The target is a LIM zinc-binding domain-containing protein from Rhabditomorpha.

Target sequence: MPPAEKCALCVKNVYRAEQFQCFGLLYHVNCFRCAECKQALRVEKANRSKTGELYCKVHFKLLEERQKRKMEEEENNNNCTIPAQIIIEP

Starting minibinder sequence: SLNMSVDDQLLYIQAPSQYFNRMFAEPQLITLDDFQEMQRIINKLDLVFENLQANRDLSDDDRKFLREYFGKFQEHKRLFREVRKRFQ

Structure prediction before any mutation:
Amino acid sequence: MPPAEKCALCVKNVYRAEQFQCFGLLYHVNCFRCAECKQALRVEKANRSKTGELYCKVHFKLLEERQKRKMEEEENNNNCTIPAQIIIEP
Amino acid sequence: SLNMSVDDQLLYIQAPSQYFNRMFAEPQLITLDDFQEMQRIINKLDLVFENLQANRDLSDDDRKFLREYFGKFQEHKRLFREVRKRFQ
């Protein structure tokens, strides 16, 4: 009885013929999609976040920009007195 | 017959290519059960490639991708025919 191989996204078993290897991990073909827009991904266009989600190029770039802005906001908060009425938009 | 979007069809052809590469790395280990599964996949891939190749709306990038994988599929079908002789 061969050991079951599990999809890195849904954690369900993947049959041998449906196993898709990318990033050193296994996926179902139908799970290999952008987490934001659900666009099907090709191996050469897929991006994997640090938390393991997959994104198309557009949404991966957006994710990186949001993370960069969050880090800048944390740095500013650590270094200054925060006026109560300042609203930081994402 | 195919209940798949164009994007799903383009996504689908990637995994069988990897699977056939693994199987044909040691073709002597292909069992009858393996052979039957491979035949079923080949039958579906014939339909998927036929549908994709008839699609007039594919981008140039999609056509290049399709052409690359169709070449791999044709070679895999050739190798499969040699394995089939063992089960006749």
């Amino acid at each position: 009885m061969p050991p079951a191989e599990k999809c890195a996204l849904c954690v369900k078993n993947v049959y041998r013929a449906e196993q898709f290897q990318c990033f050193g991990l296994l996926y179902h073909v139908n799970c290999f999609r952008c987490a934001e827009c659900k666009q099907a991904l090709r191996v050469e266009k897929a991006n994997r976040s640090k938390t393991g989600e997959l994104y198309c190029k557009v949404h991966f770039k957006l994710l990186e920009e949001r993370q960069k802005r969050k880090m800048e906001e944390e740095e500013n908060n650590n270094n200054c007195t925060i006026p109560a009425q300042i609203i930081i938009e994402p | 017959s195919l209940n798949m979007s164009v994007d799903d069809q383009l996504l689908y052809i990637q995994a069988p290519s990897q699977y056939f590469n693994r199987m044909f790395a040691e073709p002597q280990l292909i069992t009858l059960d393996d052979f039957q599964e491979m035949q079923r996949i080949i039958n579906k891939l014939d339909l998927v490639f036929e549908n994709l190749q008839a699609n007039r709306d594919l981008s140039d990038d999609d056509r290049k991708f399709l052409r690359e994988y169709f070449g791999k599929f044709q070679e895999h079908k050739r190798l499969f025919r040699e394995v089939r002789k063992r089960f006749q």

All structures and binding changes described here are computed predictions rather than measurements.

The first design puts glutamine in place of Phe65, in the binder's third helix, and predicted affinity falls. Phe65 lies against the target's Arg42, and the variant cannot be placed on the target with confidence. An aromatic ring offers arginine a broad, flat surface, which a flexible amide probably cannot replace.

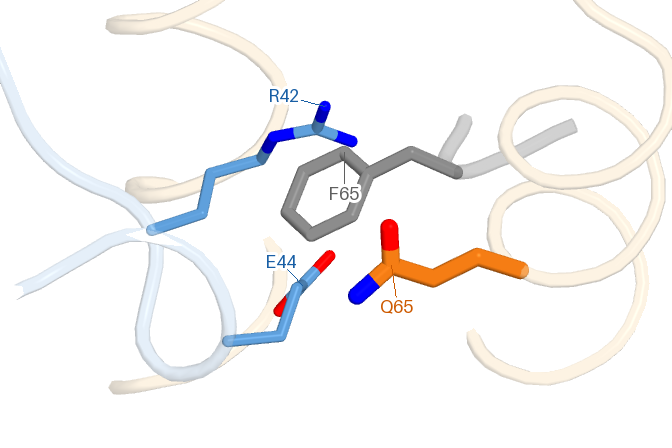
Glutamine (orange) in place of the binder's Phe65 (gray), with target residues Arg42 and Glu44 in blue. Each close-up shows one of several predicted models, with close polar atoms joined by dashes; the text follows the consensus of the predictions, so the two can differ.

According to the prediction, asparagine in place of Gln14, in the first helix, makes the design bind worse than the parent sequence. Gln14 touches the target's Phe20 and Arg42 and hydrogen-bonds to the backbone of its Val43. Asparagine keeps the amide but is one methylene shorter, so it may fall short, although no reliable pose shows this.

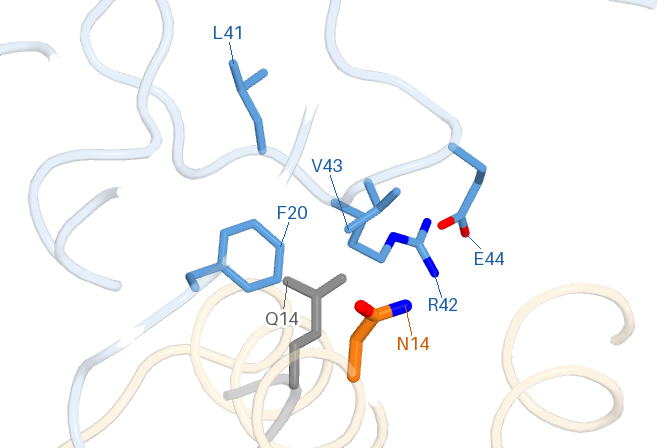
Asparagine in place of Gln14, with target Phe20, Leu41, Arg42, Val43 and Glu44.

With leucine in place of Gln18, a turn further along, modelled binding moves downward. Gln18 rests on the target's Phe20 and hydrogen-bonds to the backbone of its Gln21. Leucine could cover a ring but has no polar tip for that bond, a plausible cost, though the variant's placement is uncertain.

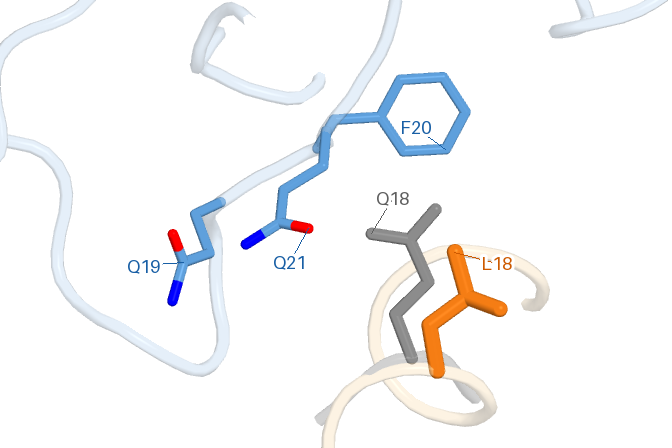
Leucine in place of Gln18, with target Gln19, Phe20 and Gln21.

Isoleucine in place of the binder's Phe65 is predicted to weaken binding. No dependable arrangement replaces the ring's contact with target Arg42. Since both a polar and an aliphatic substitute lose ground, the ring's shape seems to matter beyond its hydrophobicity.

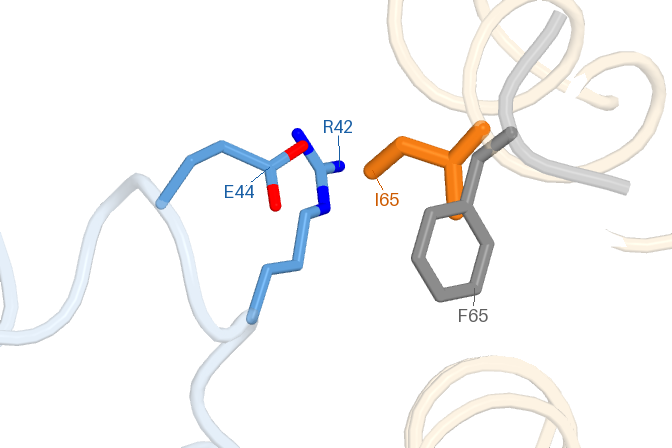
Isoleucine in place of Phe65, with target Arg42 and Glu44.

Isoleucine in place of Arg22, in the first helix, brings a loss of predicted affinity. Arg22 donates a hydrogen bond to the backbone of target Arg16. A short hydrocarbon side chain cannot do so, which may be why the variant finds no well-defined position.

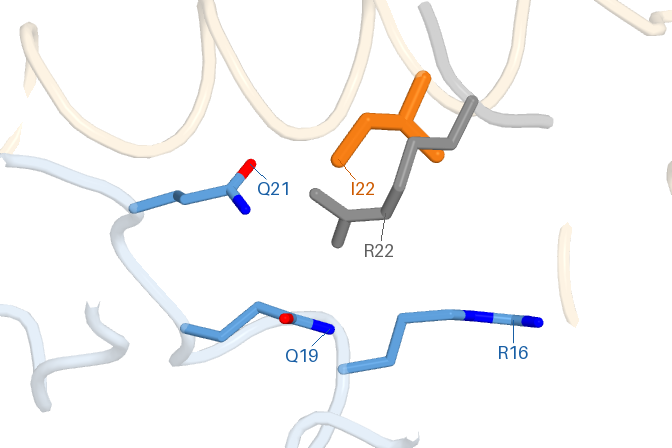
Isoleucine in place of Arg22, with target Arg16, Gln19 and Gln21.

The design with methionine in place of Gln14 is predicted to bind about as well as the parent sequence, which is retained. Methionine gives up the hydrogen bond to target Val43 but still meets the target's Phe20 and Arg42. Set beside asparagine, this suggests that reach matters more here than the amide.

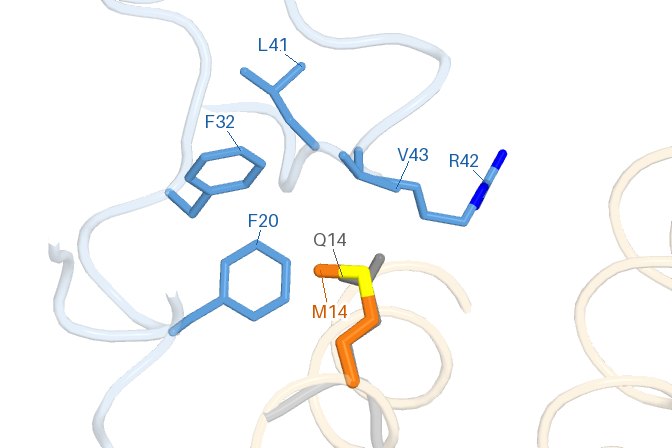
Methionine in place of Gln14, with target Phe20, Phe32, Leu41, Arg42 and Val43.

With aspartate in place of Gln18, computed binding declines. The variant has no convincing pose, but aspartate has less length to lay against target Phe20 and, when charged, cannot donate a hydrogen bond. Together with leucine, it suggests that the position needs both reach and a suitable polar end.

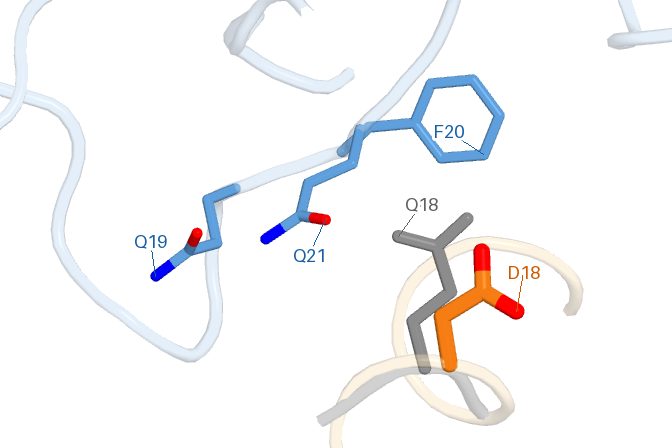
Aspartate in place of Gln18, with target Gln19, Phe20 and Gln21.

Glutamate in place of Gln14 is predicted to strengthen binding greatly, and this design becomes the parent sequence. Glu14 keeps glutamine's contacts, including the backbone hydrogen bond, and also packs against target Val43. Elsewhere, binder Asp7 gains a hydrogen bond to the target's Gln39 and settles against that residue and the adjacent Ala40. A carboxylate of the same reach is a good acceptor for a backbone NH and may suit the nearby target Arg42, though the gain need not come from charge itself.

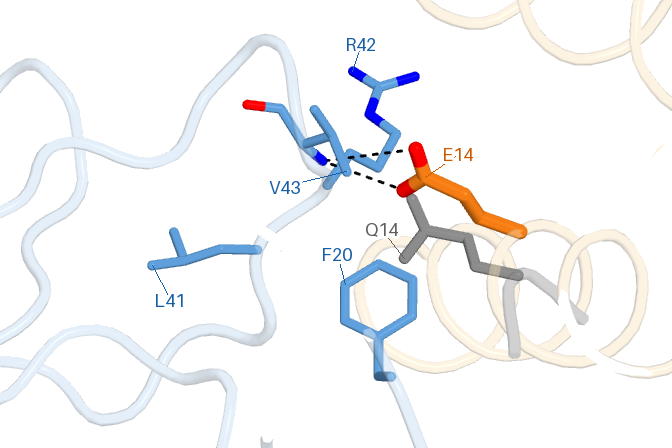
Glutamate in place of Gln14, with target Phe20, Leu41, Arg42 and Val43.

Alanine in place of Ser17, in the first helix, lowers predicted affinity relative to the new parent sequence. Neither residue makes a lasting contact with the target, so the contacts do not explain the loss.

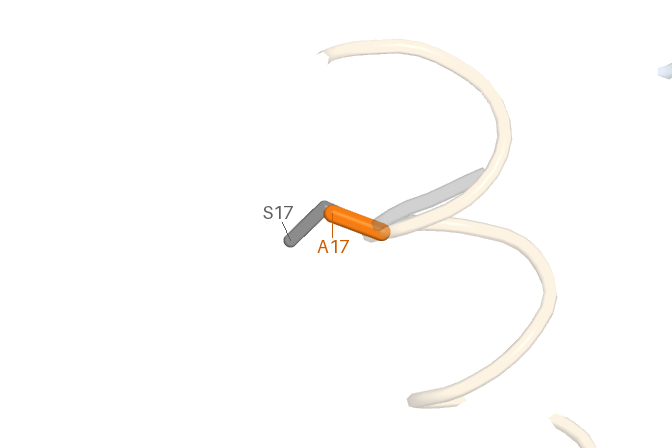
Alanine in place of Ser17, with no target residue close enough to be drawn.

According to the prediction, glycine in place of the binder's Pro16 gives far better binding, and the mutation joins Glu14 in the parent sequence. Neither residue steadily touches the target. However, binder Leu11 recovers a contact with target Phe32 that the starting design had, and binder Asp61 gains a salt bridge to target Lys45. Proline constrains a helix and lacks a backbone NH, so removing it may let the first helix seat itself more comfortably.

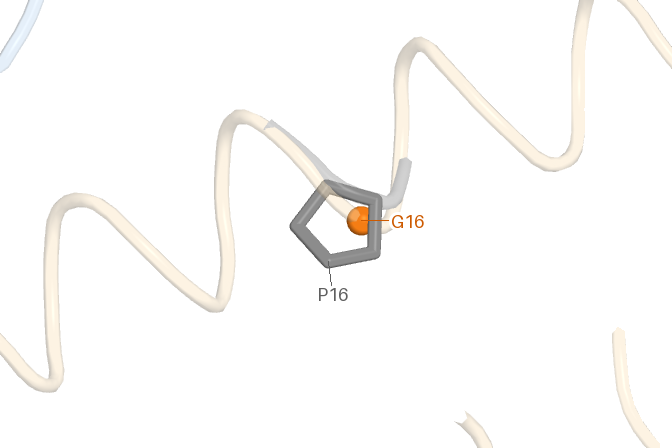
Glycine in place of Pro16, with no target residue near enough to appear.

With glutamine in place of the neighbouring Ala15, modelled binding moves sharply downward. The alanine methyl group nestles against the target's Phe20 and Val29, whereas the variant cannot be positioned reliably. A flexible polar amide is probably a poor match for this hydrophobic patch.

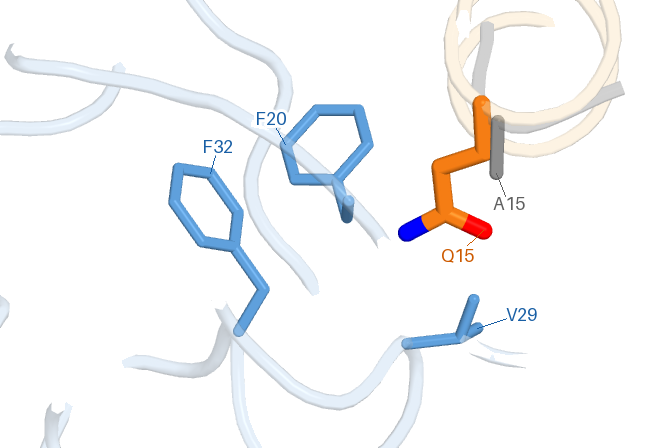
Glutamine in place of Ala15, with target Phe20, Val29 and Phe32.

Aspartate in place of Glu14 is expected to weaken binding severely. The shorter acid still touches target Phe20 but loses the target's Arg42 and Val43, hydrogen bond included. The binder's Leu11, Asp61 and Phe65 also part from the target's Ala40, Lys45 and Arg42, respectively, and a new contact between binder Glu37 and target Ala17 does not compensate. With charge unchanged, the missing methylene is the likely cause, as with asparagine.

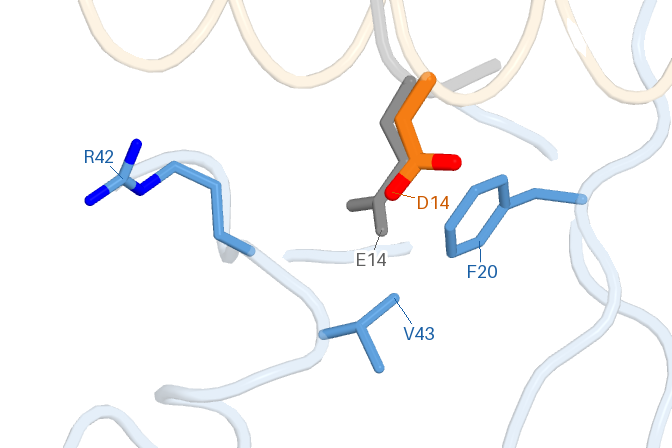
Aspartate in place of Glu14, with target Phe20, Arg42 and Val43.

Glutamine in place of Glu14, a return to the original residue, leaves predicted affinity about level, and the parent sequence keeps glutamate. Glutamine preserves the same contacts and adds a hydrogen bond to target Glu44. Glutamate's large earlier advantage thus disappears once Gly16 is present. The two mutations may encourage a similar seating of the helix, and a negative charge here appears dispensable in this setting.

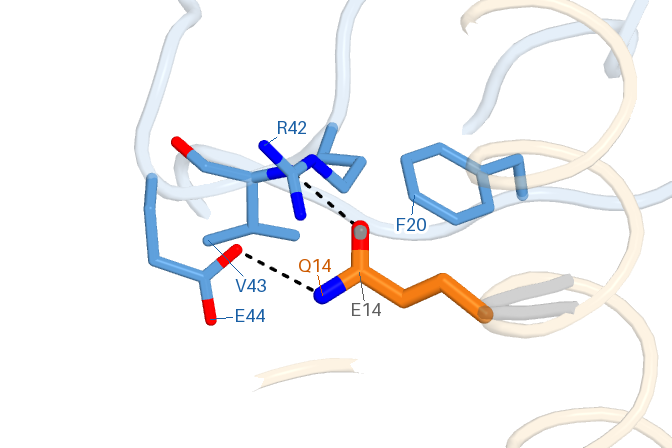
Glutamine in place of Glu14, with target Phe20, Arg42, Val43 and Glu44.

The design with isoleucine in place of Met23, in the first helix, is predicted to bind much like the parent sequence and is not adopted. Methionine lies against target Arg16, which isoleucine only grazes, while binder Glu37 picks up a contact with target Ala17. Close packing by residue 23 seems either minor or easily compensated.

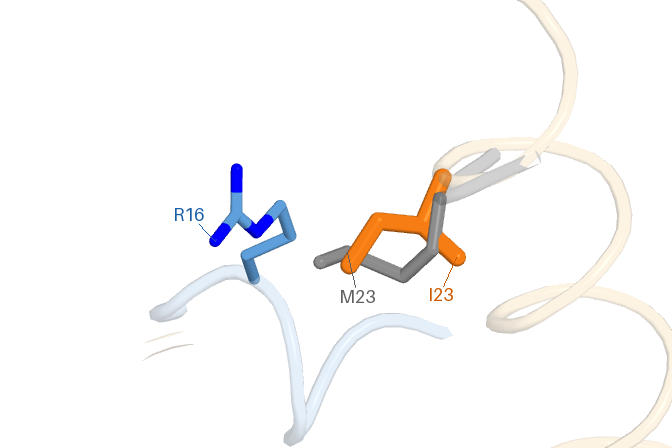
Isoleucine in place of Met23, with target Arg16.

With threonine in place of Asp8, early in the first helix, computed binding drops steeply. Asp8 forms a salt bridge with target Arg33 that neutral threonine cannot reproduce, and the variant has no trustworthy pose. The charge pair probably anchors this end of the helix.

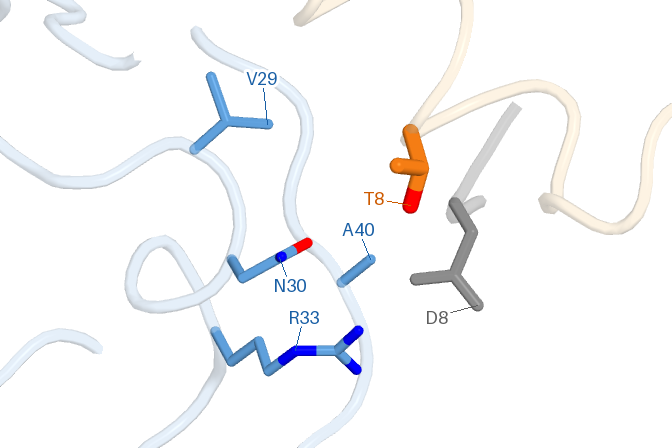
Threonine in place of Asp8, with target Val29, Asn30, Arg33 and Ala40.

Tyrosine in place of Ala15 is predicted to leave binding essentially as it is, so alanine stays. Tyrosine maintains contact with the target's Phe20 and Val29, and also touches its Ala17 and hydrogen-bonds to that residue's backbone. Size alone therefore cannot explain the result with glutamine. More likely the patch calls for a nonpolar surface, which either a methyl group or a ring supplies.

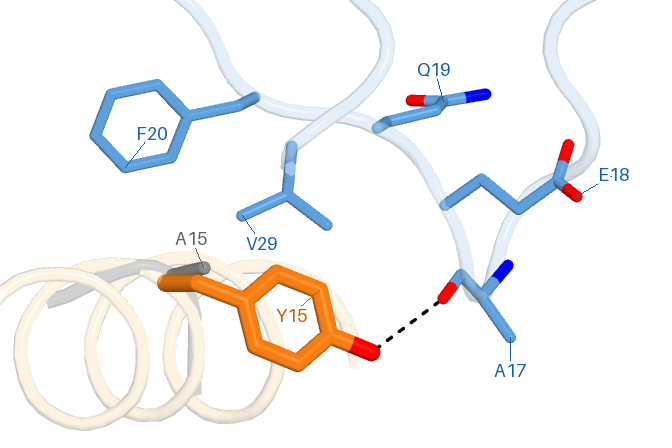
Tyrosine in place of Ala15, with target Ala17, Glu18, Gln19, Phe20 and Val29.

Isoleucine in place of Glu14 brings a large loss of predicted affinity. Its side chain cannot hydrogen-bond to target Val43, and the variant's pose is unresolved. Methionine also lacks that bond yet is tolerated in an earlier parent sequence, so isoleucine's shorter, branched shape is the likelier problem.

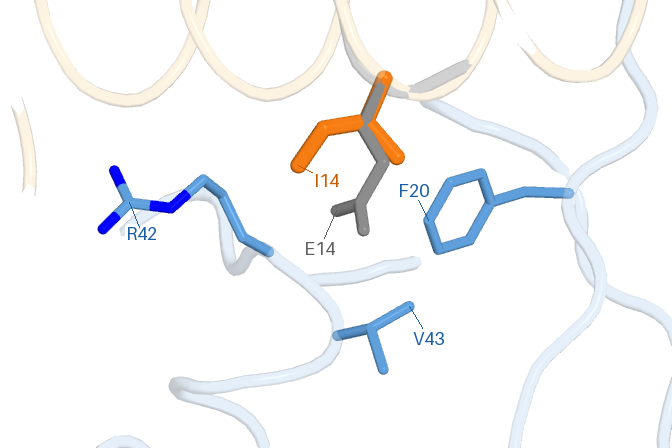
Isoleucine in place of Glu14, laid onto the earlier design's pose, with target Phe20, Arg42 and Val43.

According to the prediction, the design with proline in place of Arg22 binds worse than the parent sequence. The hydrogen bond to the backbone of target Arg16 disappears and proline makes no persistent contact, although binder Glu37 now meets target Ala17. As with isoleucine at this position, losing a long donor may account for the decline, and proline may also disturb the helix.

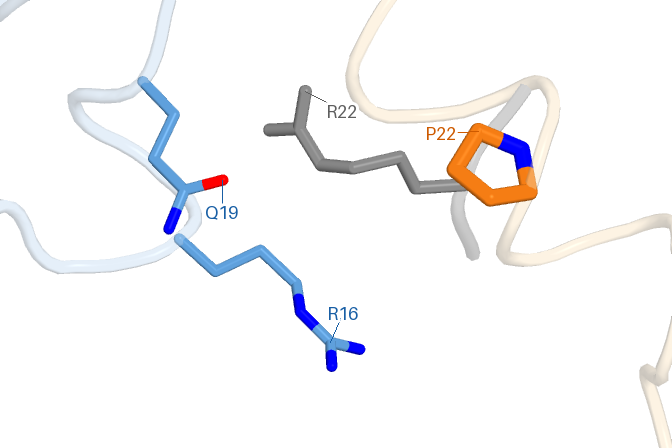
Proline in place of Arg22, with target Arg16 and Gln19.

The best design overall carries glutamate in place of Gln14 and glycine in place of Pro16. It is predicted to bind far better than the starting sequence, through a confidently modelled interface.

Final sequence: SLNMSVDDQLLYIEAGSQYFNRMFAEPQLITLDDFQEMQRIINKLDLVFENLQANRDLSDDDRKFLREYFGKFQEHKRLFREVRKRFQ

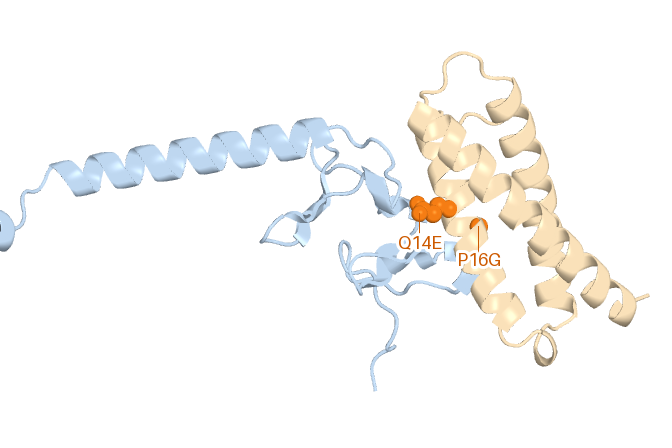
The whole final complex, with the target in pale blue, the binder in pale orange and the mutated positions, Glu14 and Gly16, as orange spheres.

The predictions favor a binder whose first helix covers the target's hydrophobic patch of Phe20, Val29 and Phe32, using Leu11 and a nonpolar surface at position 15, either alanine or tyrosine. Beside these, position 14 needs a long side chain unbranched near its base: glutamate or glutamine can reach the backbone of target Val43, and methionine matches glutamine in the starting design. The binder's Gln18 and Arg22 supply long, polar side chains for hydrogen bonds to the target backbone at Gln21 and Arg16.

Around this centre, the predictions favor acids facing the target's basic residues. Binder Asp8 with target Arg33 has the most direct support, while the salt bridges from the binder's Asp34, Asp61 and Asp62 to the target's Arg16, Lys45 and Arg42 are untested by mutation. The binder also fares best with phenylalanine at position 65 against target Arg42 and, outside the direct contacts, with Gly16 and Ser17. The choices to avoid in the binder are loss of the acid at position 8, a short or beta-branched residue at 14, glutamine at 15, proline at 16 or 22, loss of the long hydrogen-bonding side chains at 18 and 22, and loss of the ring at 65.